Mutating an antibody Fv against a Klebsiella putative quinol monooxygenase

The binder covers a surface where helix meets strand on a putative quinol monooxygenase from Klebsiella. The helical side mixes polar and hydrophobic side chains, and the strands beside it offer both hydrophobic patches and exposed backbone. The binder is an antibody Fv with a heavy chain (HC) and a light chain (LC), each numbered sequentially. Every structure here is computed, and every gain, loss or tie is an estimate rather than a measurement.

Target sequence: MNINIVVFIYPEESFFDEMIFLFKKLKHQTDKEDGCLQFDVYLHEEKFILIEKWENQQSIDTHMSKDYTQNFIGDTKPHIIKTEVYRLKGL

Starting binder: VH: EVQLVESGGGLVQPGGSLRLSCAASGFTFGVYFDHWVRQAPGKGLEWVAEFDAHDGTAYYADSVKGRFTISADTSKNTAYLQMNSLRAEDTAVYYCARQVFYIPPNTNDWDSFYWGQGTLVTVSS VL: DIQMTQSPSSLSASVGDRVTITCRASQSIYYNLAWYQQKPGKAPKLLIYSADNLKSGVPSRFSGSRSGTDFTLTISSLQPEDFATYYCQQLKSKPFTFGQGTKVEIK

Predicted complex (target, then binder):
């Protein structure tokens, strides 16, 4: 079944503009993945909000194995204050 | 099922060398960082070194810098800790640990640390 | 280097008690803190990651919190199997230092 995930990412203020650039790049690459049904990135105040939908767990596992995903995580981790991840249950 | 198994511990004289291995299995995804952490008998945990699997860089605690070298054989999914110029204060149980950024099925987890069982290194005359 | 000052060094409590263990970071580490449980002769086990996230499979009586550079591990109702030594570790900056540990003894 489809998997719905929301992610909240709170970067350092000084890194906010760079984070916008990095998210646009990640979205462009992620949208091309076969199992990616939705990968949208939004801003709200001091945080980014990712709305994700994946075909199955294998699609998520594949995404997490991509070089560009690994590069994104490595480049951004030192500048992130807090991350929250929720796997959502549909009603 | 994920597993880390350390090996290569033993008794060695001061000034000697020893190579520890950390064989990983069951890890198929995610960004990961391999750590070595040691615990002297009756003492707390001490971070020793990290290997960043993404870019191949290594980092060391000051207490071991210049004497210990971390490396990996990705084809065997095995990390190594080469310990040279060993001292009595290096006596400890050495753990390998893998930090994985991965969202497993049916959980909200996104950051995990997996530990091996440890291998004892004794540096004594 | 970031120093982690953990307190107390040891404590003794009864089954059912609320237990709190604290770590103070010498500088800001954001939420980059993990809590571990270690029983004698065993490897450490992750309880809490990113300061306040309970690892799957860990009993809900364990919780973590942050206030600035002060971090707290709470056991809401101590159980006999909670006899162990607890460590915090900062994961913000290398070297990734641990607190000195808190030994919890149950009477």
């Amino acid at each position: 079944m489809n998997i719905n995930i929301v992610v909240f990412i709170y970067p350092e203020e000084s890194f906010f503009d760079e984070m916008i650039f990095l998210f646009k790049k990640l979205k462009h690459q992620t949208d091309k993945e076969d199992g990616c049904l939705q990968f949208d990135v939004y801003l709200h105040e001091e945080k980014f909000i990712l709305i994700e939908k994946w075909e199955n767990q294998q699609s998520i596992d594949t995404h997490m194995s991509k070089d560009y995903t690994q590069n994104f995580i490595g480049d951004t981790k030192p500048h992130i204050i807090k991350t929250e991840v929720y796997r959502l249950k549909g009603l | 099922e994920v597993q880390l198994v350390e090996s290569g511990g033993g008794l060695v004289q001061p000034g000697g060398s020893l190579r520890l291995s950390c064989a990983a299995s069951g890890f198929t995804f995610g960004v990961y960082f391999d750590h070595w952490v040691r615990q002297a008998p009756g003492k707390g945990l001490e971070w020793v070194a990290e290997f960043d699997a993404h870019d191949g860089t290594a980092y060391y605690a000051d207490s071991v810098k210049g004497r210990f070298t971390i490396s990996a054989d990705t084809s065997k999914n095995t990390a190594y800790l080469q310990m040279n110029s060993l001292r009595a204060e290096d006596t400890a149980v050495y753990y390998c640990a893998r930090q994985v950024f991965y969202i497993p099925p049916n959980t909200n987890d996104w950051d995990s640390f997996y530990w091996g069982q440890g291998t004892l290194v004794t540096v004594s005359s | 280097d970031i120093q982690m000052t953990q307190s107390p060094s040891s404590l003794s409590a009864s089954v059912g008690d609320r237990v709190t263990i604290t770590c103070r970071a010498s500088q800001s580490i954001y939420y980059n803190l993990a809590w571990y449980q270690q029983k004698p002769g065993k490897a450490p086990k992750l309880l809490i990651y990113s300061a306040d996230n309970l690892k799957s499979g860990v009993p809900s009586r364990f919780s973590g919190s942050r206030s600035g550079t002060d971090f707290t591990l709470t056991i809401s109702s101590l159980q006999p199997e909670d006899f162990a030594t607890y460590y915090c570790q900062q994961l913000k900056s290398k070297p990734f230092t641990f607190g000195q540990g808190t030994k919890v003894e149950i009477k």

At the start, HC CDR1 and CDR2 lie against the helical side, from target Asp61 to Ile73. HC CDR3 stretches from the helices to target Thr83, Val85 and Arg87 on the strand, and LC CDR1 sits by target Glu12, Ile81 and Lys82. Each variant is compared with its parent, the best design so far.

The first variant has isoleucine in place of HC Val31 and valine in place of HC Phe101. Val31 rests on target Gln70 and Ile73, and Phe101 lies against target Lys77. Scoring against the target places the predicted binding far below the parent's. The variant has no reliable placement, so its contacts are unknown. Extra bulk at 31 may crowd the helix, or valine may be too short to cover the lysine's aliphatic stem.

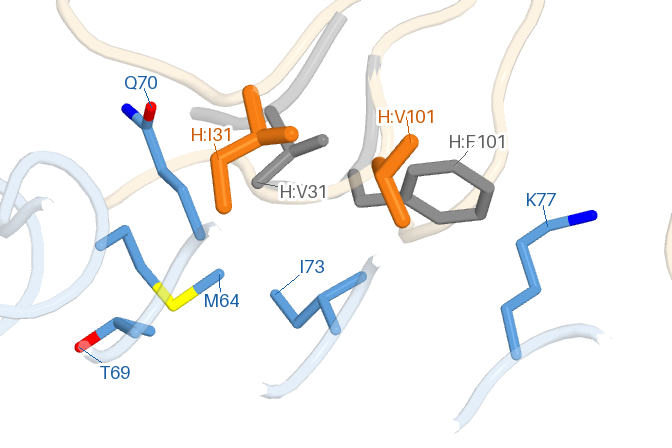
HC Val31 to isoleucine and Phe101 to valine on the parent's pose near target Gln70, Ile73 and Lys77, with old side chains gray, new ones orange and target residues blue. Dashes in these pictures mark polar contacts in a single prediction; the text follows the consensus of the predictions, so the two can differ.

Next come glutamine in place of HC Thr28 and tyrosine in place of HC Thr107. The threonines only graze target Ser65 and Arg87, respectively. In terms of predicted binding, the pair is a large step backward. The complex cannot be modelled with confidence. Losing such faint contacts hardly explains this, though larger side chains might disturb the loops.

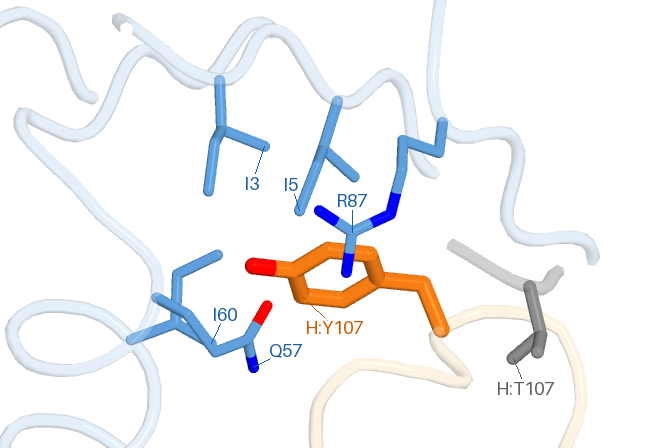
HC Thr107 to tyrosine on the parent's pose, with target Ile5, Gln57, Ile60 and Arg87.

Lysine in place of HC Asn108 is paired with glutamate in place of HC Trp110. Asn108 hydrogen-bonds to the backbone of target Arg87, and Trp110 covers target Thr83 and Val85. This variant is expected to be a much weaker binder, and no dependable pose emerges. Glutamate would put a charge on a largely nonpolar patch, and lysine would bring like charge toward Arg87. Either could be responsible.

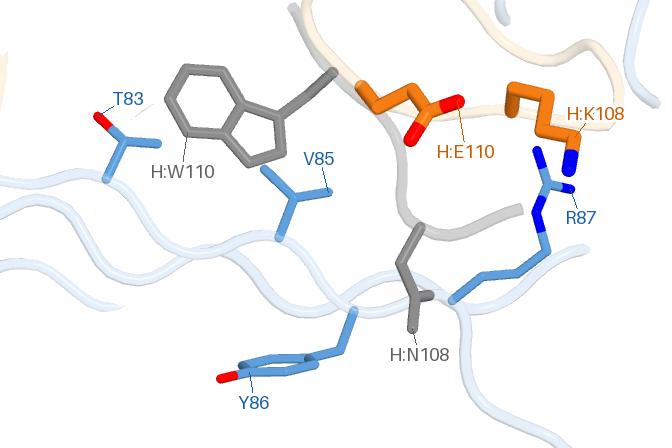
HC Trp110 to glutamate and Asn108 to lysine on the parent's pose, with target Thr83, Val85, Tyr86 and Arg87.

The next variant carries only leucine in place of LC Tyr30, which hydrogen-bonds to target Glu12 and lies against both Glu12 and Ile81. Its predicted binding falls far below the parent's, and its position on the target is uncertain. This loss belongs to one mutation. Hydrophobicity alone seems insufficient here, since leucine lacks both the flat ring and the hydroxyl that reaches the glutamate.

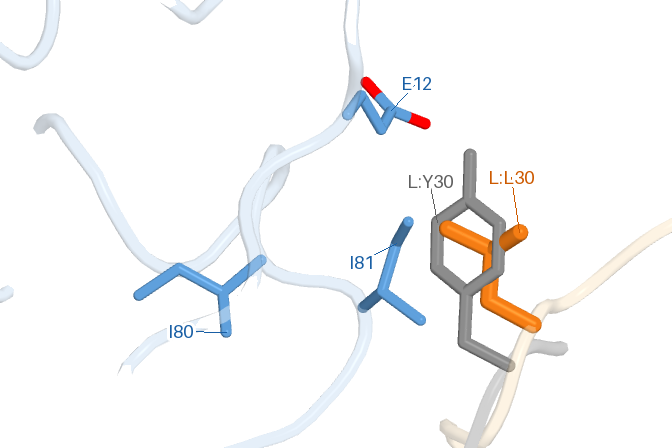
LC Tyr30 to leucine, with target Glu12, Ile80 and Ile81.

Leucine in place of HC Phe29, which rests on target Asp61, comes with tryptophan in place of LC Tyr30, the partner of Glu12 and Ile81. In computed binding this is a major step backward, with no trustworthy pose. Tryptophan is aromatic and can donate a hydrogen bond, but its size and donor position differ from tyrosine's. The HC mutation may also contribute.

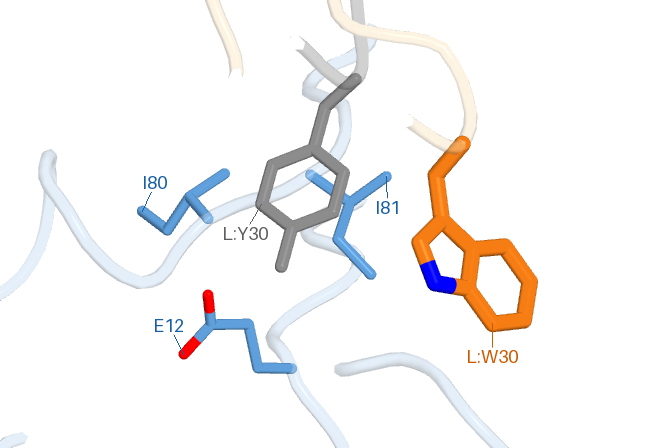
LC Tyr30 to tryptophan, with target Glu12, Ile80 and Ile81.

The same positions then take lysine in place of HC Phe29 and isoleucine in place of LC Tyr30, again altering the contacts with target Asp61, Glu12 and Ile81. The variant is predicted to bind far more weakly, and it finds no settled placement. Lysine could in principle pair with Asp61, but any such benefit fails to rescue a design that has nothing at LC 30 to bond with Glu12.

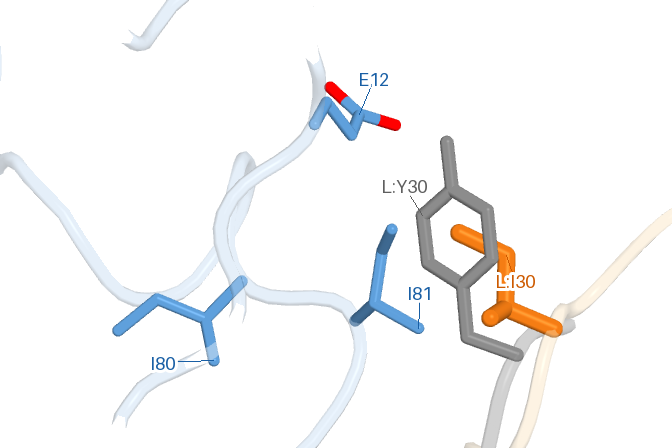
LC Tyr30 to isoleucine, with target Glu12, Ile80 and Ile81.

Glycine in place of HC Tyr102 is combined with arginine in place of LC Lys92. Tyr102 leans on target Asp61 and hydrogen-bonds to it, while Lys92 just brushes target Pro78. Scoring puts the predicted binding above the parent's, and both mutations are carried forward. Gly102 only grazes target Met64. Arg92 forms a salt bridge with target Glu12, lies against Pro78 and hydrogen-bonds to its backbone. The broad guanidinium group plausibly bridges sites that lysine does not, although glycine may also relax the loop.

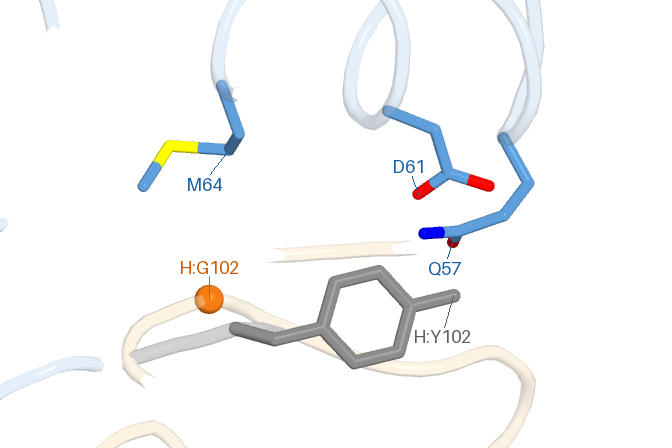
HC Tyr102 to glycine, with target Gln57, Asp61 and Met64.

The following variant has threonine in place of HC Ser112, which has no lasting target contact, and aspartate in place of LC Tyr30, still bonded to Glu12. In terms of predicted binding, it is a step backward. Thr112 stays clear of the target. Asp30 keeps contact with Ile81 but sets a negative charge beside Glu12, so repulsion and the missing hydrogen bond are the likely causes.

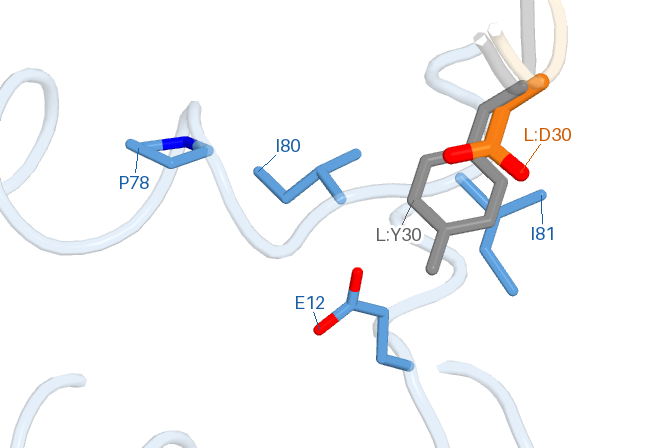
LC Tyr30 to aspartate, with target Glu12, Pro78, Ile80 and Ile81.

Alanine in place of HC Gly102, which skims target Met64, accompanies threonine in place of LC Tyr30, beside Glu12 and Ile81. This variant is expected to be a far weaker binder and cannot be placed reliably. Threonine's hydroxyl is probably too close to the backbone to stand in for tyrosine's, and alanine may restrict CDR3. The contacts do not explain why this variant fares worse than the aspartate one.

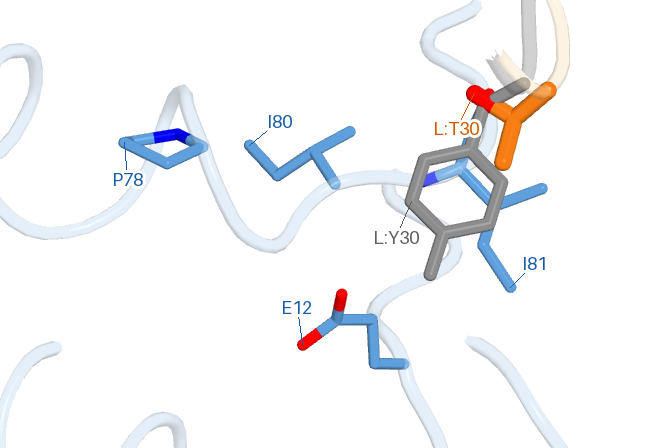
LC Tyr30 to threonine on the parent's pose, with target Glu12, Pro78, Ile80 and Ile81.

Lysine in place of HC Asp55 changes a CDR2 residue with no persistent target contact. Its computed binding ranks above the parent's, and the mutation is kept. Lys55 makes no persistent contact either, so direct interactions do not account for the gain. One possibility is a better long-range charge match to a helical face carrying target Asp67 and Asp75.

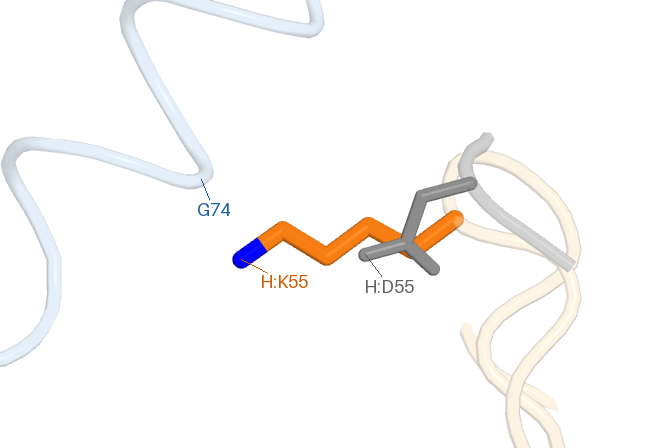
HC Asp55 to lysine, with target Gly74.

Tyrosine in place of HC Asn108 is tested with glutamate in place of LC Tyr31. In this parent, Asn108 touches target Arg87 and hydrogen-bonds to the backbone of Val85 and Arg87. Tyr31 lies on target Ile81 and Lys82 and shares a backbone-to-backbone hydrogen bond with Ile81. For predicted binding, the pair is a large step backward. Both new residues still touch the target, but those hydrogen bonds are gone. Contacts appear elsewhere, from HC Val31 to target Met64, HC Ile103 to Arg87 and LC Asn32 to Lys77. This suggests a shifted fit that does not make up for the lost grip on the strand backbone.

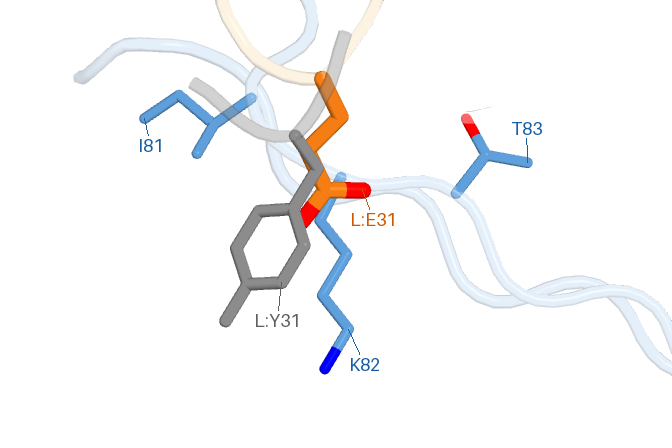
LC Tyr31 to glutamate, with target Ile81, Lys82 and Thr83.

Within HC CDR3, threonine in place of Ile103 joins isoleucine in place of Pro105. Ile103 nestles against target Ile5 and Val85 while its backbone bonds to Gln57, and Pro105 rests on Gln57. The variant is modelled as a weaker binder. Thr103 keeps the backbone bond and gains a hydrogen bond to target Arg87, but gives up the hydrophobic contacts, and Ile105 no longer holds against the target. The new polar bond apparently cannot repay the lost packing and perhaps the lost rigidity of proline.

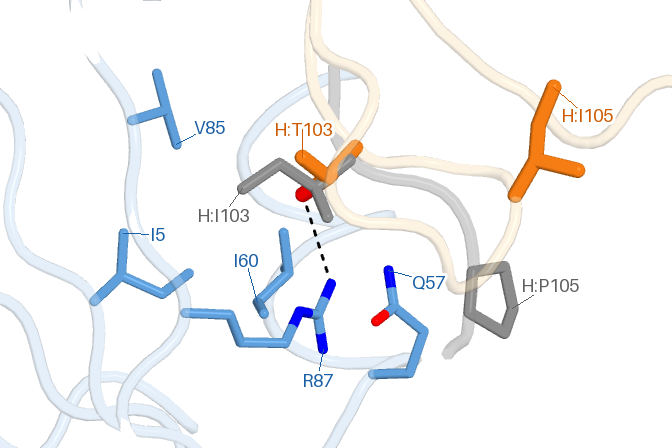
HC Ile103 to threonine and Pro105 to isoleucine, with target Ile5, Gln57, Val85 and Arg87.

Glycine in place of HC Asn106 removes a side chain that only skims target Arg87. Scoring places the predicted binding about level with the parent's, and the parent stays. Gly106 has the same faint contact, suggesting that the asparagine side chain contributes little.

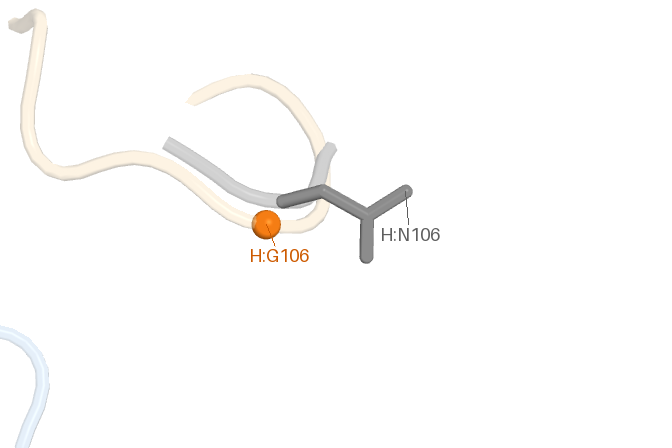
HC Asn106 to glycine, with no target residue near enough to be drawn.

Phenylalanine in place of HC Asp52 comes with asparagine in place of HC Asp111. Neither aspartate has a stable target contact. In terms of predicted binding, this is a large improvement, and both mutations are carried forward. Phe52 settles on target Gly74, while Asn111 stays off the target. HC Phe33 now meets target Ile73 and Lys77, and HC Glu50 forms a salt bridge with Lys77. A hydrogen bond from HC His54 to target Gln70 is lost, as is the salt bridge from LC Asp52 to target Lys82. Glycine leaves room for a ring to lie close against the helix, which may draw the neighbouring residues in. Removing negative charge may help too, and the mutations are not tested separately.

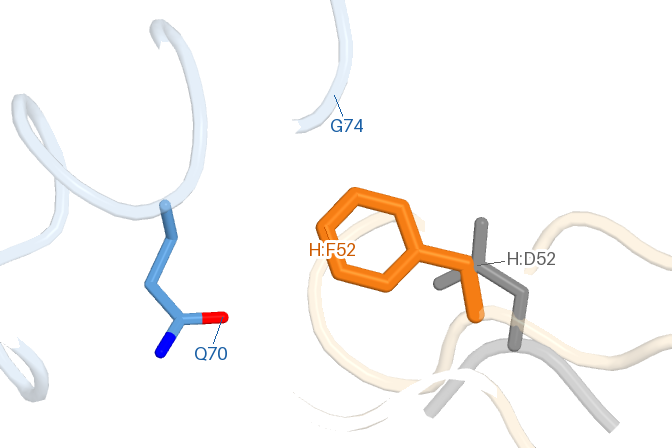
HC Asp52 to phenylalanine, with target Gln70 and Gly74.

Asparagine in place of LC Asp52 neutralizes a residue that now only brushes target Lys82. The variant is predicted to be about as effective a binder as the parent, and is not kept. Asn52 has no lasting target contact. With the salt bridge already gone, the charge seems to matter little.

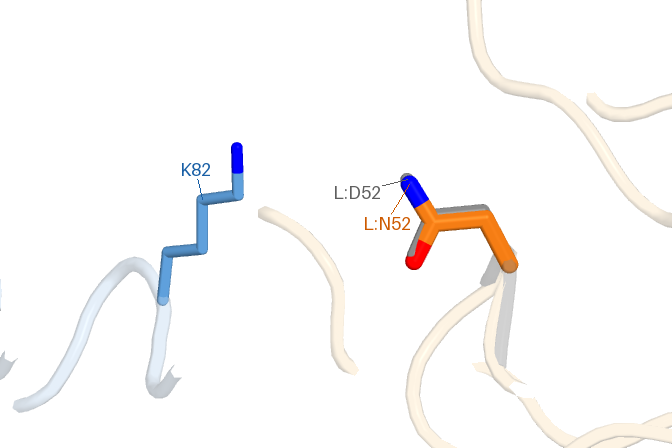
LC Asp52 to asparagine, with target Lys82.

The best design overall carries HC Phe52, Lys55, Gly102 and Asn111 with LC Arg92. It is predicted to bind far better than the starting design, through a confidently modelled interface.

Final binder: VH: EVQLVESGGGLVQPGGSLRLSCAASGFTFGVYFDHWVRQAPGKGLEWVAEFFAHKGTAYYADSVKGRFTISADTSKNTAYLQMNSLRAEDTAVYYCARQVFGIPPNTNDWNSFYWGQGTLVTVSS VL: DIQMTQSPSSLSASVGDRVTITCRASQSIYYNLAWYQQKPGKAPKLLIYSADNLKSGVPSRFSGSRSGTDFTLTISSLQPEDFATYYCQQLRSKPFTFGQGTKVEIK

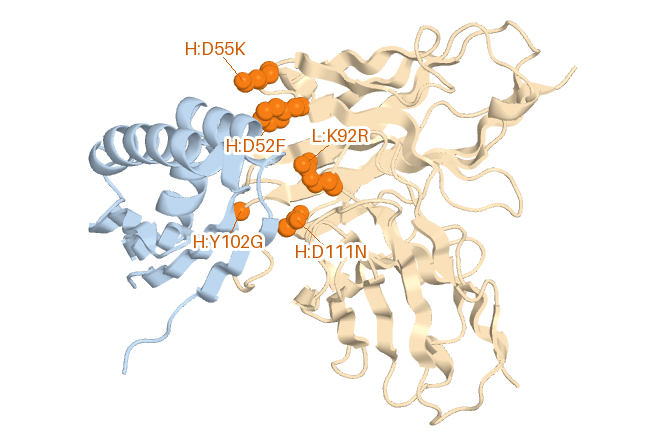
The whole final complex, with the target pale blue, the binder pale orange and the side chains that differ from the start as orange spheres.

Around target Glu12, the predictions favor tyrosine at LC 30 and arginine at LC 92, which bond to the carboxylate and reach Ile81 and Pro78, respectively. Along the strands, they favor hydrophobic cover from HC Ile103 and Trp110 over target Ile5, Thr83 and Val85, with HC Asn108 and LC Tyr31 bonding to the target backbone. On the helical side, they favor aromatic rings at HC 33, 52 and 101 against target Ile73, Gly74 and Lys77, with HC Glu50 pairing with that lysine and HC Val31 and His54 beside Gln70. Lysine is preferred to aspartate at HC 55, while the changes at HC 106 and LC 52 make little difference. The predictions argue against replacing LC Tyr30, putting acid beside Glu12, making the hydrophobic CDR3 residues polar or giving up the backbone bonds, though much of that evidence comes from paired mutations.